# Antibody edits against general stress protein CsbD

The target is CsbD, a general stress protein from Methylobacterium. Its site is a helical surface where small and branched hydrophobic side chains lie among charged and polar ones.

Target sequence: MSSTTDKIKGLANEAVGNVKQGIGNVTDNDKLKAEGKAQELKGETQKTVGDAKDGVKNAADTVKSKL

Starting antibody Fv: VH: EVTLKESGPALVKPTQTLTLTCTFSGFLFNNKHLAIGWIRQPPGKALEWLANIYSIGLIAYNPSLKNRLTISKDTSKNQVVLTMTNMDPVDTATYYCARLEPSAYDVWGQGTMVTVSS VL: DIQMTQSPSSLSASVGDRVTITCLASEDIYSVLAWYQQKPGKAPKLLIYAASVLQSGVPSRFSGSGSGTDYTLTISSLQPEDFATYYCQQLASAIVTFGGGTKVEIK

Predicted structure:
Amino acid sequence: MSSTTDKIKGLANEAVGNVKQGIGNVTDNDKLKAEGKAQELKGETQKTVGDAKDGVKNAADTVKSKL
Amino acid sequence: EVTLKESGPALVKPTQTLTLTCTFSGFLFNNKHLAIGWIRQPPGKALEWLANIYSIGLIAYNPSLKNRLTISKDTSKNQVVLTMTNMDPVDTATYYCARLEPSAYDVWGQGTMVTVSS
Amino acid sequence: DIQMTQSPSSLSASVGDRVTITCLASEDIYSVLAWYQQKPGKAPKLLIYAASVLQSGVPSRFSGSGSGTDYTLTISSLQPEDFATYYCQQLASAIVTFGGGTKVEIK
Repeated sequence: MSSTTDKIKGLANEAVGNVKQGIGNVTDNDKLKAEGKAQELKGETQKTVGDAKDGVKNAADTVKSKL
Repeated sequence: EVTLKESGPALVKPTQTLTLTCTFSGFLFNNKHLAIGWIRQPPGKALEWLANIYSIGLIAYNPSLKNRLTISKDTSKNQVVLTMTNMDPVDTATYYCARLEPSAYDVWGQGTMVTVSS
Repeated sequence: DIQMTQSPSSLSASVGDRVTITCLASEDIYSVLAWYQQKPGKAPKLLIYAASVLQSGVPSRFSGSGSGTDYTLTISSLQPEDFATYYCQQLASAIVTFGGGTKVEIK
């Protein structure tokens, strides 16, 4: 699918991953914290793949998209 | 207070182009996770997503309608505009704009009813 | 596209009843799921995001649960103001999909 699709999926996964980590911390649930971290990282990877598909070969652009 | 309000014509003839404007206030449209979406609802039927436009310029369209839809933003006016071409009576619905943050629509406009009739 | 199958399409219940509404996704949506309440003539109102997190101002009788493809909205003790149609929504893909809705009638 397109770079736009990867970037949008990444934003959603980052957000839900952060929510899972927050819930895991408050409930002292290590499994949920780990799941949330993995989902957050998946989201970051999806955004990076989307940037690469745009023909942008610069890691600095990926960092900028996080702001 | 975050608010969104839809504006546009209440009546459109078949084949005409519909233009709807979402005017929002109470927040800055600058967070990378923020988007404004358009969702419609035919009378008595389920919600149907049309499009999202993200603050960072990403756009997604309902694939079944993508050839008819154009979404744009004017951040200086706090506006998002949806254009839908070749309107048909089956497109009669209430049209909502809503803020996506970041995985769910947390604030909705009141909706505007658009009737497509000759 | 990710299909969302919501059940039941309608139900009738008494004040105080426990009500359960289910959404099934055609593939894993990783808890990227929201629930909305819509009263007649009104815009939808967000109840739950990330499958299980209550939106600010939502009564604690509402709860969300599930993972993978199976998600549930529960109202622990139905109140007269809960007469509404409820929708689930996914955003695990770039394409937003809503469930078909569940109309809750209070007797």

Every structure and every verdict on binding here comes from computation, not from experiment. Residues are numbered sequentially along each chain, without an antibody numbering scheme. Each mutant is built on, and compared with, the best design so far, called the incumbent.

## Light-chain V32F

What happens when this CDR-L1 valine becomes phenylalanine?

Prediction: V32F ranks worse than the starting design. The valine rests against target V16, whereas the mutant cannot be placed reliably on the target. The ring may be too bulky for the space.

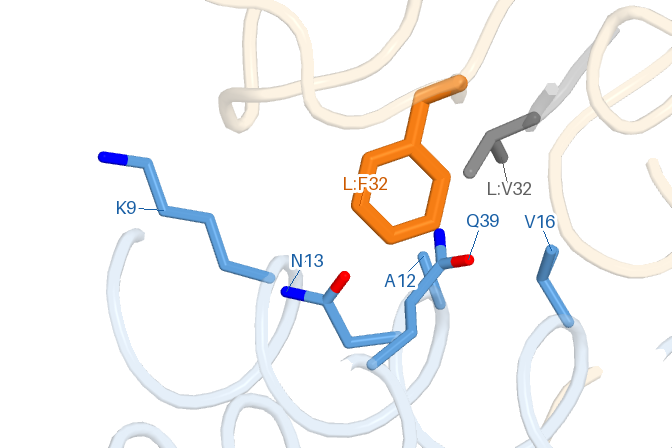
Light-chain V32F, with the old side chain gray, the new one orange and target residues including A12, N13 and V16 blue. Only one of the repeated predictions is pictured each time, with dashes for its possible hydrogen bonds; the text follows the consensus of the predictions, so the two can differ.

## Heavy-chain K32M

How does methionine compare with lysine in CDR-H1?

Prediction: K32M is a large predicted loss. The lysine lies against target L11, close to the like charge of target K47. Removing that repulsion might seem helpful, yet no dependable complex emerges, and the starting contacts do not explain why.

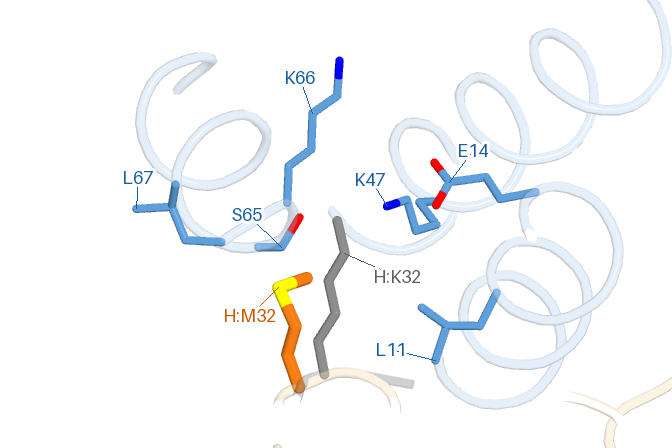
Heavy-chain K32M, overlaid on the earlier pose near target L11, E14 and K47.

## Heavy-chain K32W + heavy-chain Y54R + light-chain A92Y

What do new aromatics in CDR-H1 and CDR-L3 do alongside an arginine in CDR-H2?

Prediction: K32W + Y54R + A92Y scores far below the incumbent. Beforehand, heavy-chain K32 meets target L11, heavy-chain Y54 covers target I8 and L11, and light-chain A92 grazes target K9. The mutant's placement is uncertain. Arginine may suit the hydrophobic patch poorly, but no single edit can be blamed.

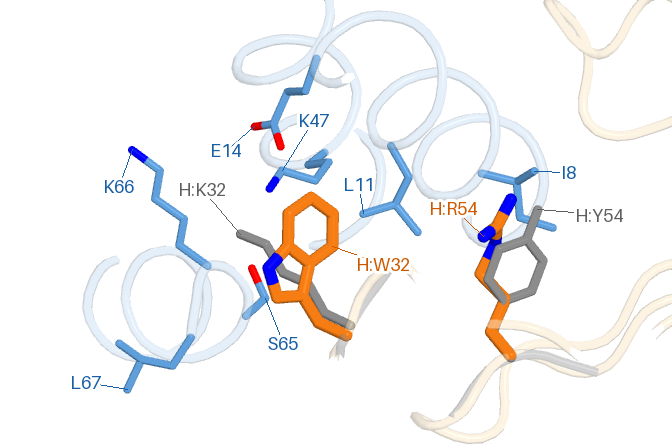
Heavy-chain K32W + Y54R, overlaid on the earlier pose near target I8, L11, E14 and K47.

## Heavy-chain I56M

Does exchanging isoleucine for methionine in CDR-H2 matter?

Prediction: I56M is predicted to weaken binding sharply. The isoleucine only brushes target L11, yet the mutant has no convincing bound arrangement. So faint a contact does not account for the loss; perhaps the branched side chain supports the loop's shape.

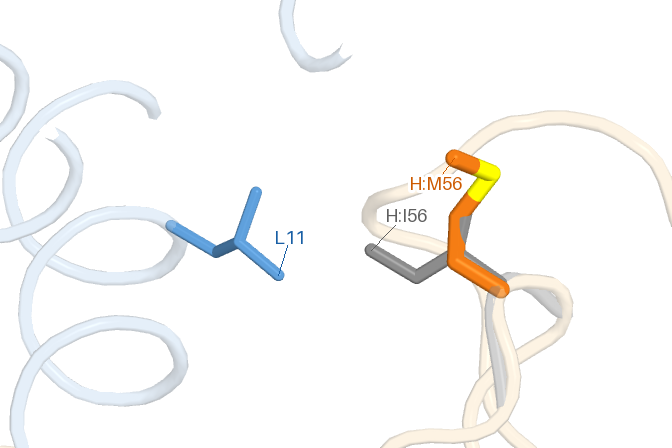
Heavy-chain I56M, overlaid on the earlier pose beside target L11.

## Light-chain V32I

What happens when the CDR-L1 valine becomes isoleucine?

Prediction: V32I ranks better and becomes the incumbent. Isoleucine keeps valine's contact with target V16 and also reaches target A12 and N13. Its extra carbon probably fills space along the helix while preserving the branch near the backbone.

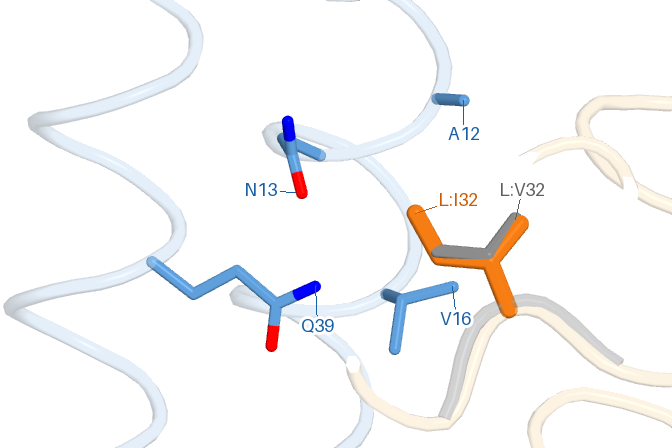
Light-chain V32I beside target A12, N13, V16 and Q39.

## Light-chain I32Y

How does tyrosine fare at the same position?

Prediction: I32Y ranks far worse, so isoleucine stays. The fit against target A12, N13 and V16 gives way to an unresolved binding mode. Together with the phenylalanine result, this suggests that the space is too tight for an aromatic ring.

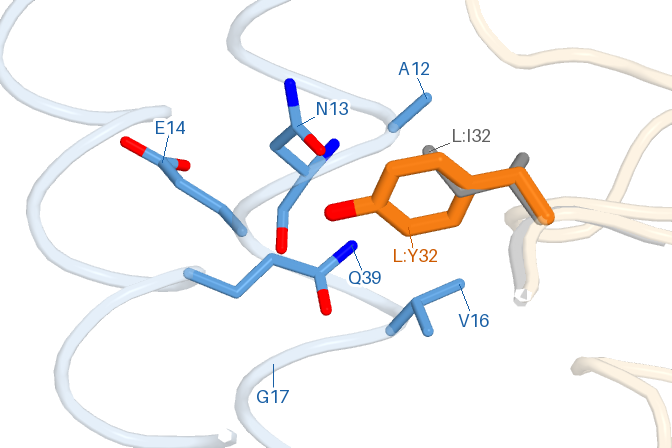
Light-chain I32Y, overlaid on the earlier pose near target A12, N13 and V16.

## Heavy-chain Y54L + heavy-chain L58V + light-chain I32G

What follows from smaller side chains in CDR-H2 and CDR-L1?

Prediction: Y54L + L58V + I32G brings a large predicted loss. In the incumbent, heavy-chain Y54 and L58 together cover target T4, K7, I8 and L11, while light-chain I32 sits further along the helix. No trustworthy complex is modelled for the mutant. Shrinking all three plausibly removes too much packing, though their separate effects are unknown.

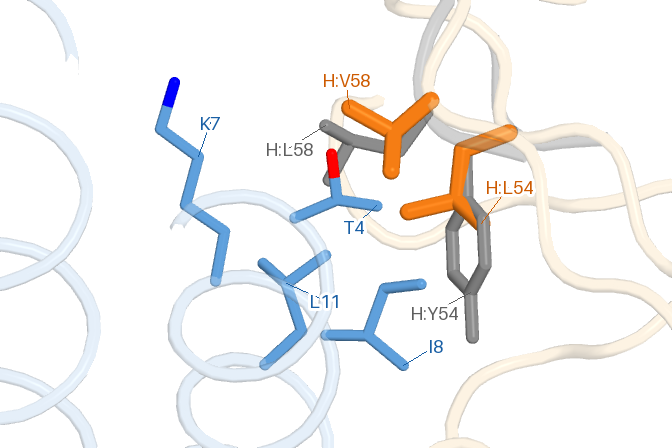
Heavy-chain Y54L + L58V, overlaid on the earlier pose near target T4, K7, I8 and L11.

## Heavy-chain L58Y

What does tyrosine do in place of this CDR-H2 leucine?

Prediction: L58Y scores far below the incumbent. Leucine nestles against target T4, K7 and I8, but with tyrosine the antibody's position is unclear. A longer, rigid ring may be unable to follow the same surface.

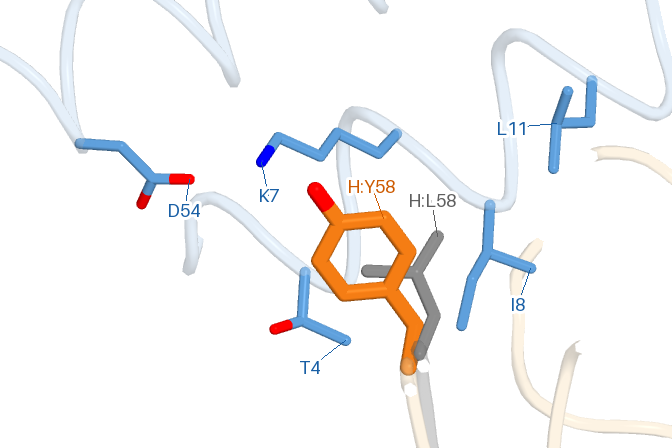
Heavy-chain L58Y, overlaid on the earlier pose near target T4, K7 and I8.

## Light-chain Y30M + S31E + I32L

How does the design respond to three adjacent CDR-L1 edits?

Prediction: Y30M + S31E + I32L ranks worse. Light-chain M30 keeps the backbone hydrogen bond to target Q39 and leans against that residue, but loses the tyrosine's hydrogen bond to target K42. Where serine only skimmed target V16 and K20, light-chain E31 forms a salt bridge with K20, albeit near the like-charged target E35.

Light-chain L32 meets the same residues as isoleucine, while light-chain A50 loses its contact with target V19. A new salt bridge thus does not guarantee a predicted gain, and the cost cannot be assigned to one edit.

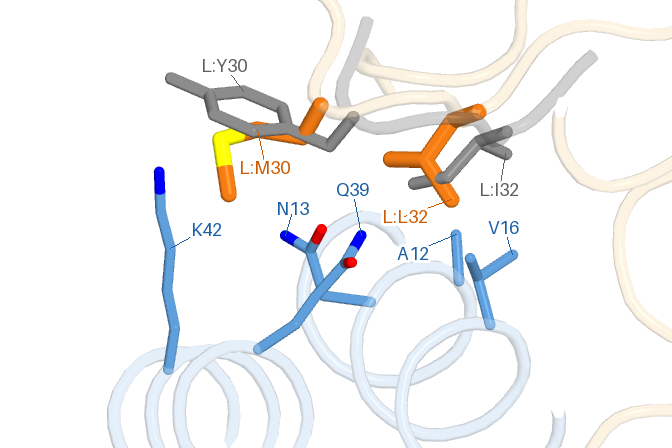
Light-chain Y30M + I32L beside target A12, N13, V16, Q39 and K42.

## Heavy-chain Y54H + heavy-chain P102L + light-chain I32V

What if CDR-H2 and CDR-H3 change while CDR-L1 returns to valine?

Prediction: Y54H + P102L + I32V is predicted to weaken binding greatly. The edits alter residues touching target I8 and L11, A15, and the A12, N13 and V16 patch, respectively, and the new contacts cannot be read with confidence. Valine already ranks below isoleucine and may contribute, but the heavy-chain edits are not tested alone.

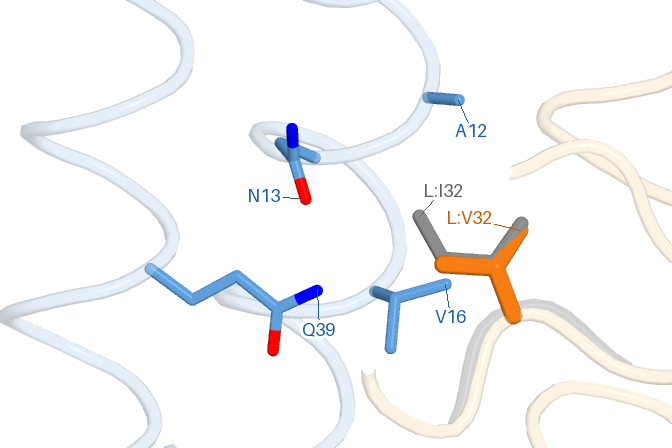
Light-chain I32V, overlaid on the earlier pose near target A12, N13 and V16.

## Light-chain S93D

What is the effect of an aspartate in CDR-L3?

Prediction: S93D is a predicted gain and is carried forward. Serine makes only glancing contact with target K9, and aspartate just brushes target T5 and K9. Attraction to the positive lysine is a reasonable guess, but no salt bridge appears, so the contacts leave the gain largely unexplained.

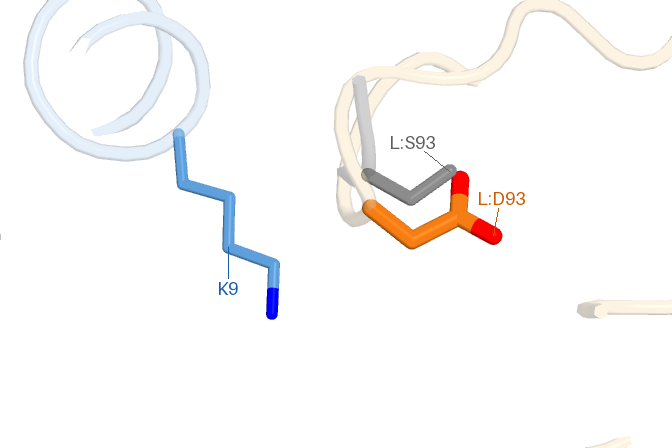
Light-chain S93D beside target K9.

## Heavy-chain Y54R + heavy-chain I59L + light-chain Y30F

How does a CDR-H2 arginine fare with two conservative swaps?

Prediction: Y54R + I59L + Y30F ranks far worse. The mutant, which cannot be positioned with any certainty, lacks the heavy-chain ring over target I8 and L11 and the light-chain hydroxyl that presumably bonds to target K42. Heavy-chain I59, in CDR-H2, has only marginal contact with target T4 and I8 beforehand. Both mutants containing Y54R fare badly, but neither isolates it.

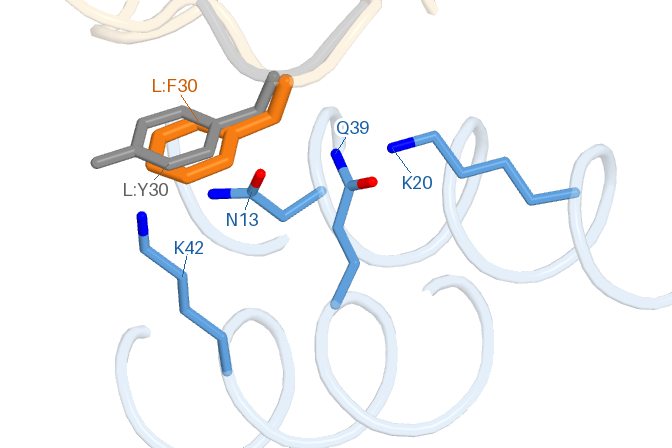
Light-chain Y30F, overlaid on the earlier pose near target Q39 and K42.

## Heavy-chain Y54K

What happens when lysine alone replaces this CDR-H2 tyrosine?

Prediction: Y54K causes a large predicted loss. Tyrosine's packing against target I8 and L11 has no reliably modelled replacement. This isolated edit suggests that the hydrophobic patch prefers a broad ring to a flexible, charged side chain.

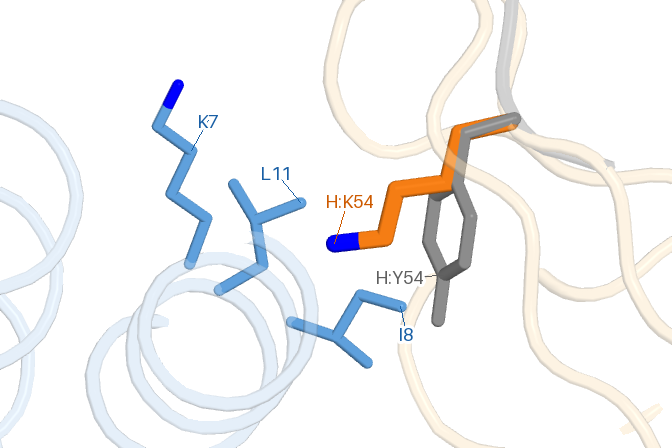
Heavy-chain Y54K, overlaid on the earlier pose near target K7, I8 and L11.

## Heavy-chain L58Y, with light-chain D93 present

Does this CDR-H2 edit behave differently on the current incumbent?

Prediction: L58Y again ranks far worse. Leucine's contacts with target T4, K7 and I8 once more give way to an ill-defined complex. The repeat supports a local problem of shape, which the CDR-L3 aspartate does not offset.

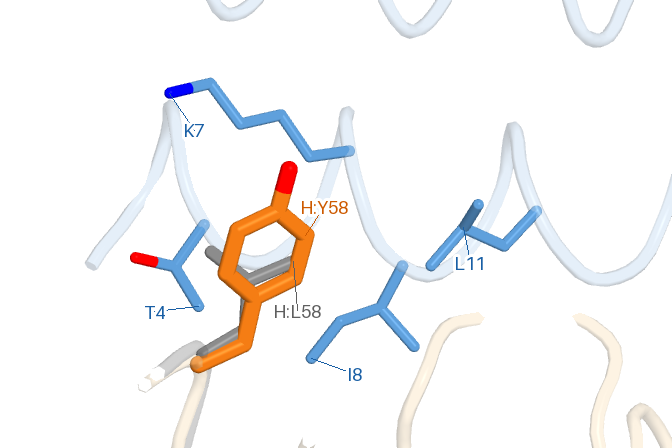
Heavy-chain L58Y, overlaid on the earlier pose near target T4, K7, I8 and L11.

## Heavy-chain P102A + light-chain Y30S + light-chain S31D

What comes of alanine in CDR-H3 with serine and aspartate in CDR-L1?

Prediction: P102A + Y30S + S31D scores above the incumbent, and all three edits are kept. Light-chain D31 turns a faint contact with target K20 into packing and a salt bridge, despite target E35 nearby. Light-chain S30 retains the backbone hydrogen bond to target Q39 but gives up the bond to target K42.

Heavy-chain A102 only grazes target A15 and V19, where proline sat against A15. Meanwhile, heavy-chain H33 gains contact with target A15 and a hydrogen bond to target E14. The gain may come from the salt bridge, this rearrangement or both; no edit is isolated.

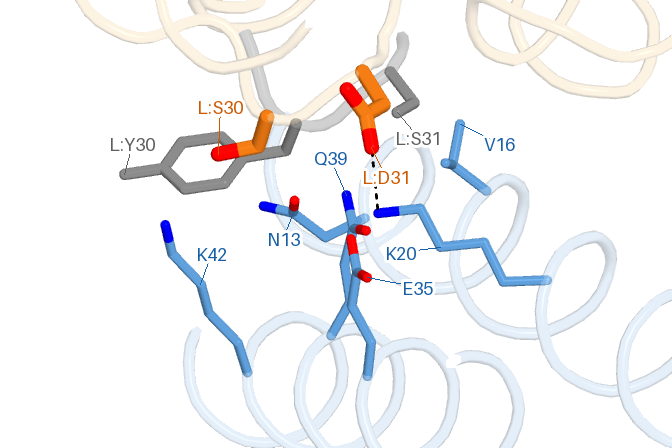
Light-chain Y30S + S31D beside target K20, E35, Q39 and K42.

## Which design ranks highest?

The overall best carries heavy-chain P102A and light-chain Y30S + S31D + V32I + S93D. It ranks far better than the start, and its interface is predicted with moderate confidence.

Final sequence: VH: EVTLKESGPALVKPTQTLTLTCTFSGFLFNNKHLAIGWIRQPPGKALEWLANIYSIGLIAYNPSLKNRLTISKDTSKNQVVLTMTNMDPVDTATYYCARLEASAYDVWGQGTMVTVSS VL: DIQMTQSPSSLSASVGDRVTITCLASEDISDILAWYQQKPGKAPKLLIYAASVLQSGVPSRFSGSGSGTDYTLTISSLQPEDFATYYCQQLADAIVTFGGGTKVEIK

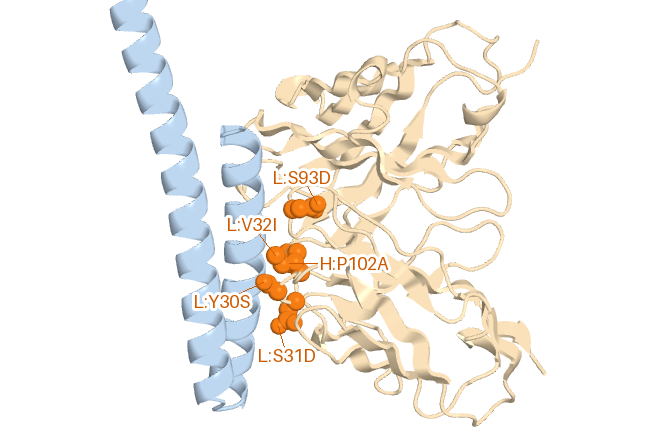
The final complex, with the target pale blue, the antibody pale orange and side chains that differ from the start as orange spheres.

## What does CsbD want from a binder?

The predictions favor closely fitted hydrophobic packing along the helix. On the heavy chain, that means tyrosine at 54 over target I8 and L11, and leucine at 58 against target T4, K7 and I8. On the light chain, it means isoleucine at 32 against target A12, N13 and V16. Light-chain Y49, A50 and V53 extend the cover to target V19 and I23, and light-chain A94 meets target T5 and I8, though none of these is varied.

Around that core, the predictions favor complementary polar groups. Heavy-chain K32 and H33 pair with target E14 in the final model, and light-chain D93 lies near target K9. Light-chain D31 pairs with target K20, although its support, like that for light-chain S30 and heavy-chain A102, comes only from a combined mutant. The backbone bond from light-chain 30 to target Q39 persists with tyrosine, methionine or serine.

The predictions disfavor aromatics at light-chain 32, tyrosine at heavy-chain 58, positive charge at heavy-chain 54, and methionine at heavy-chain 32 or 56.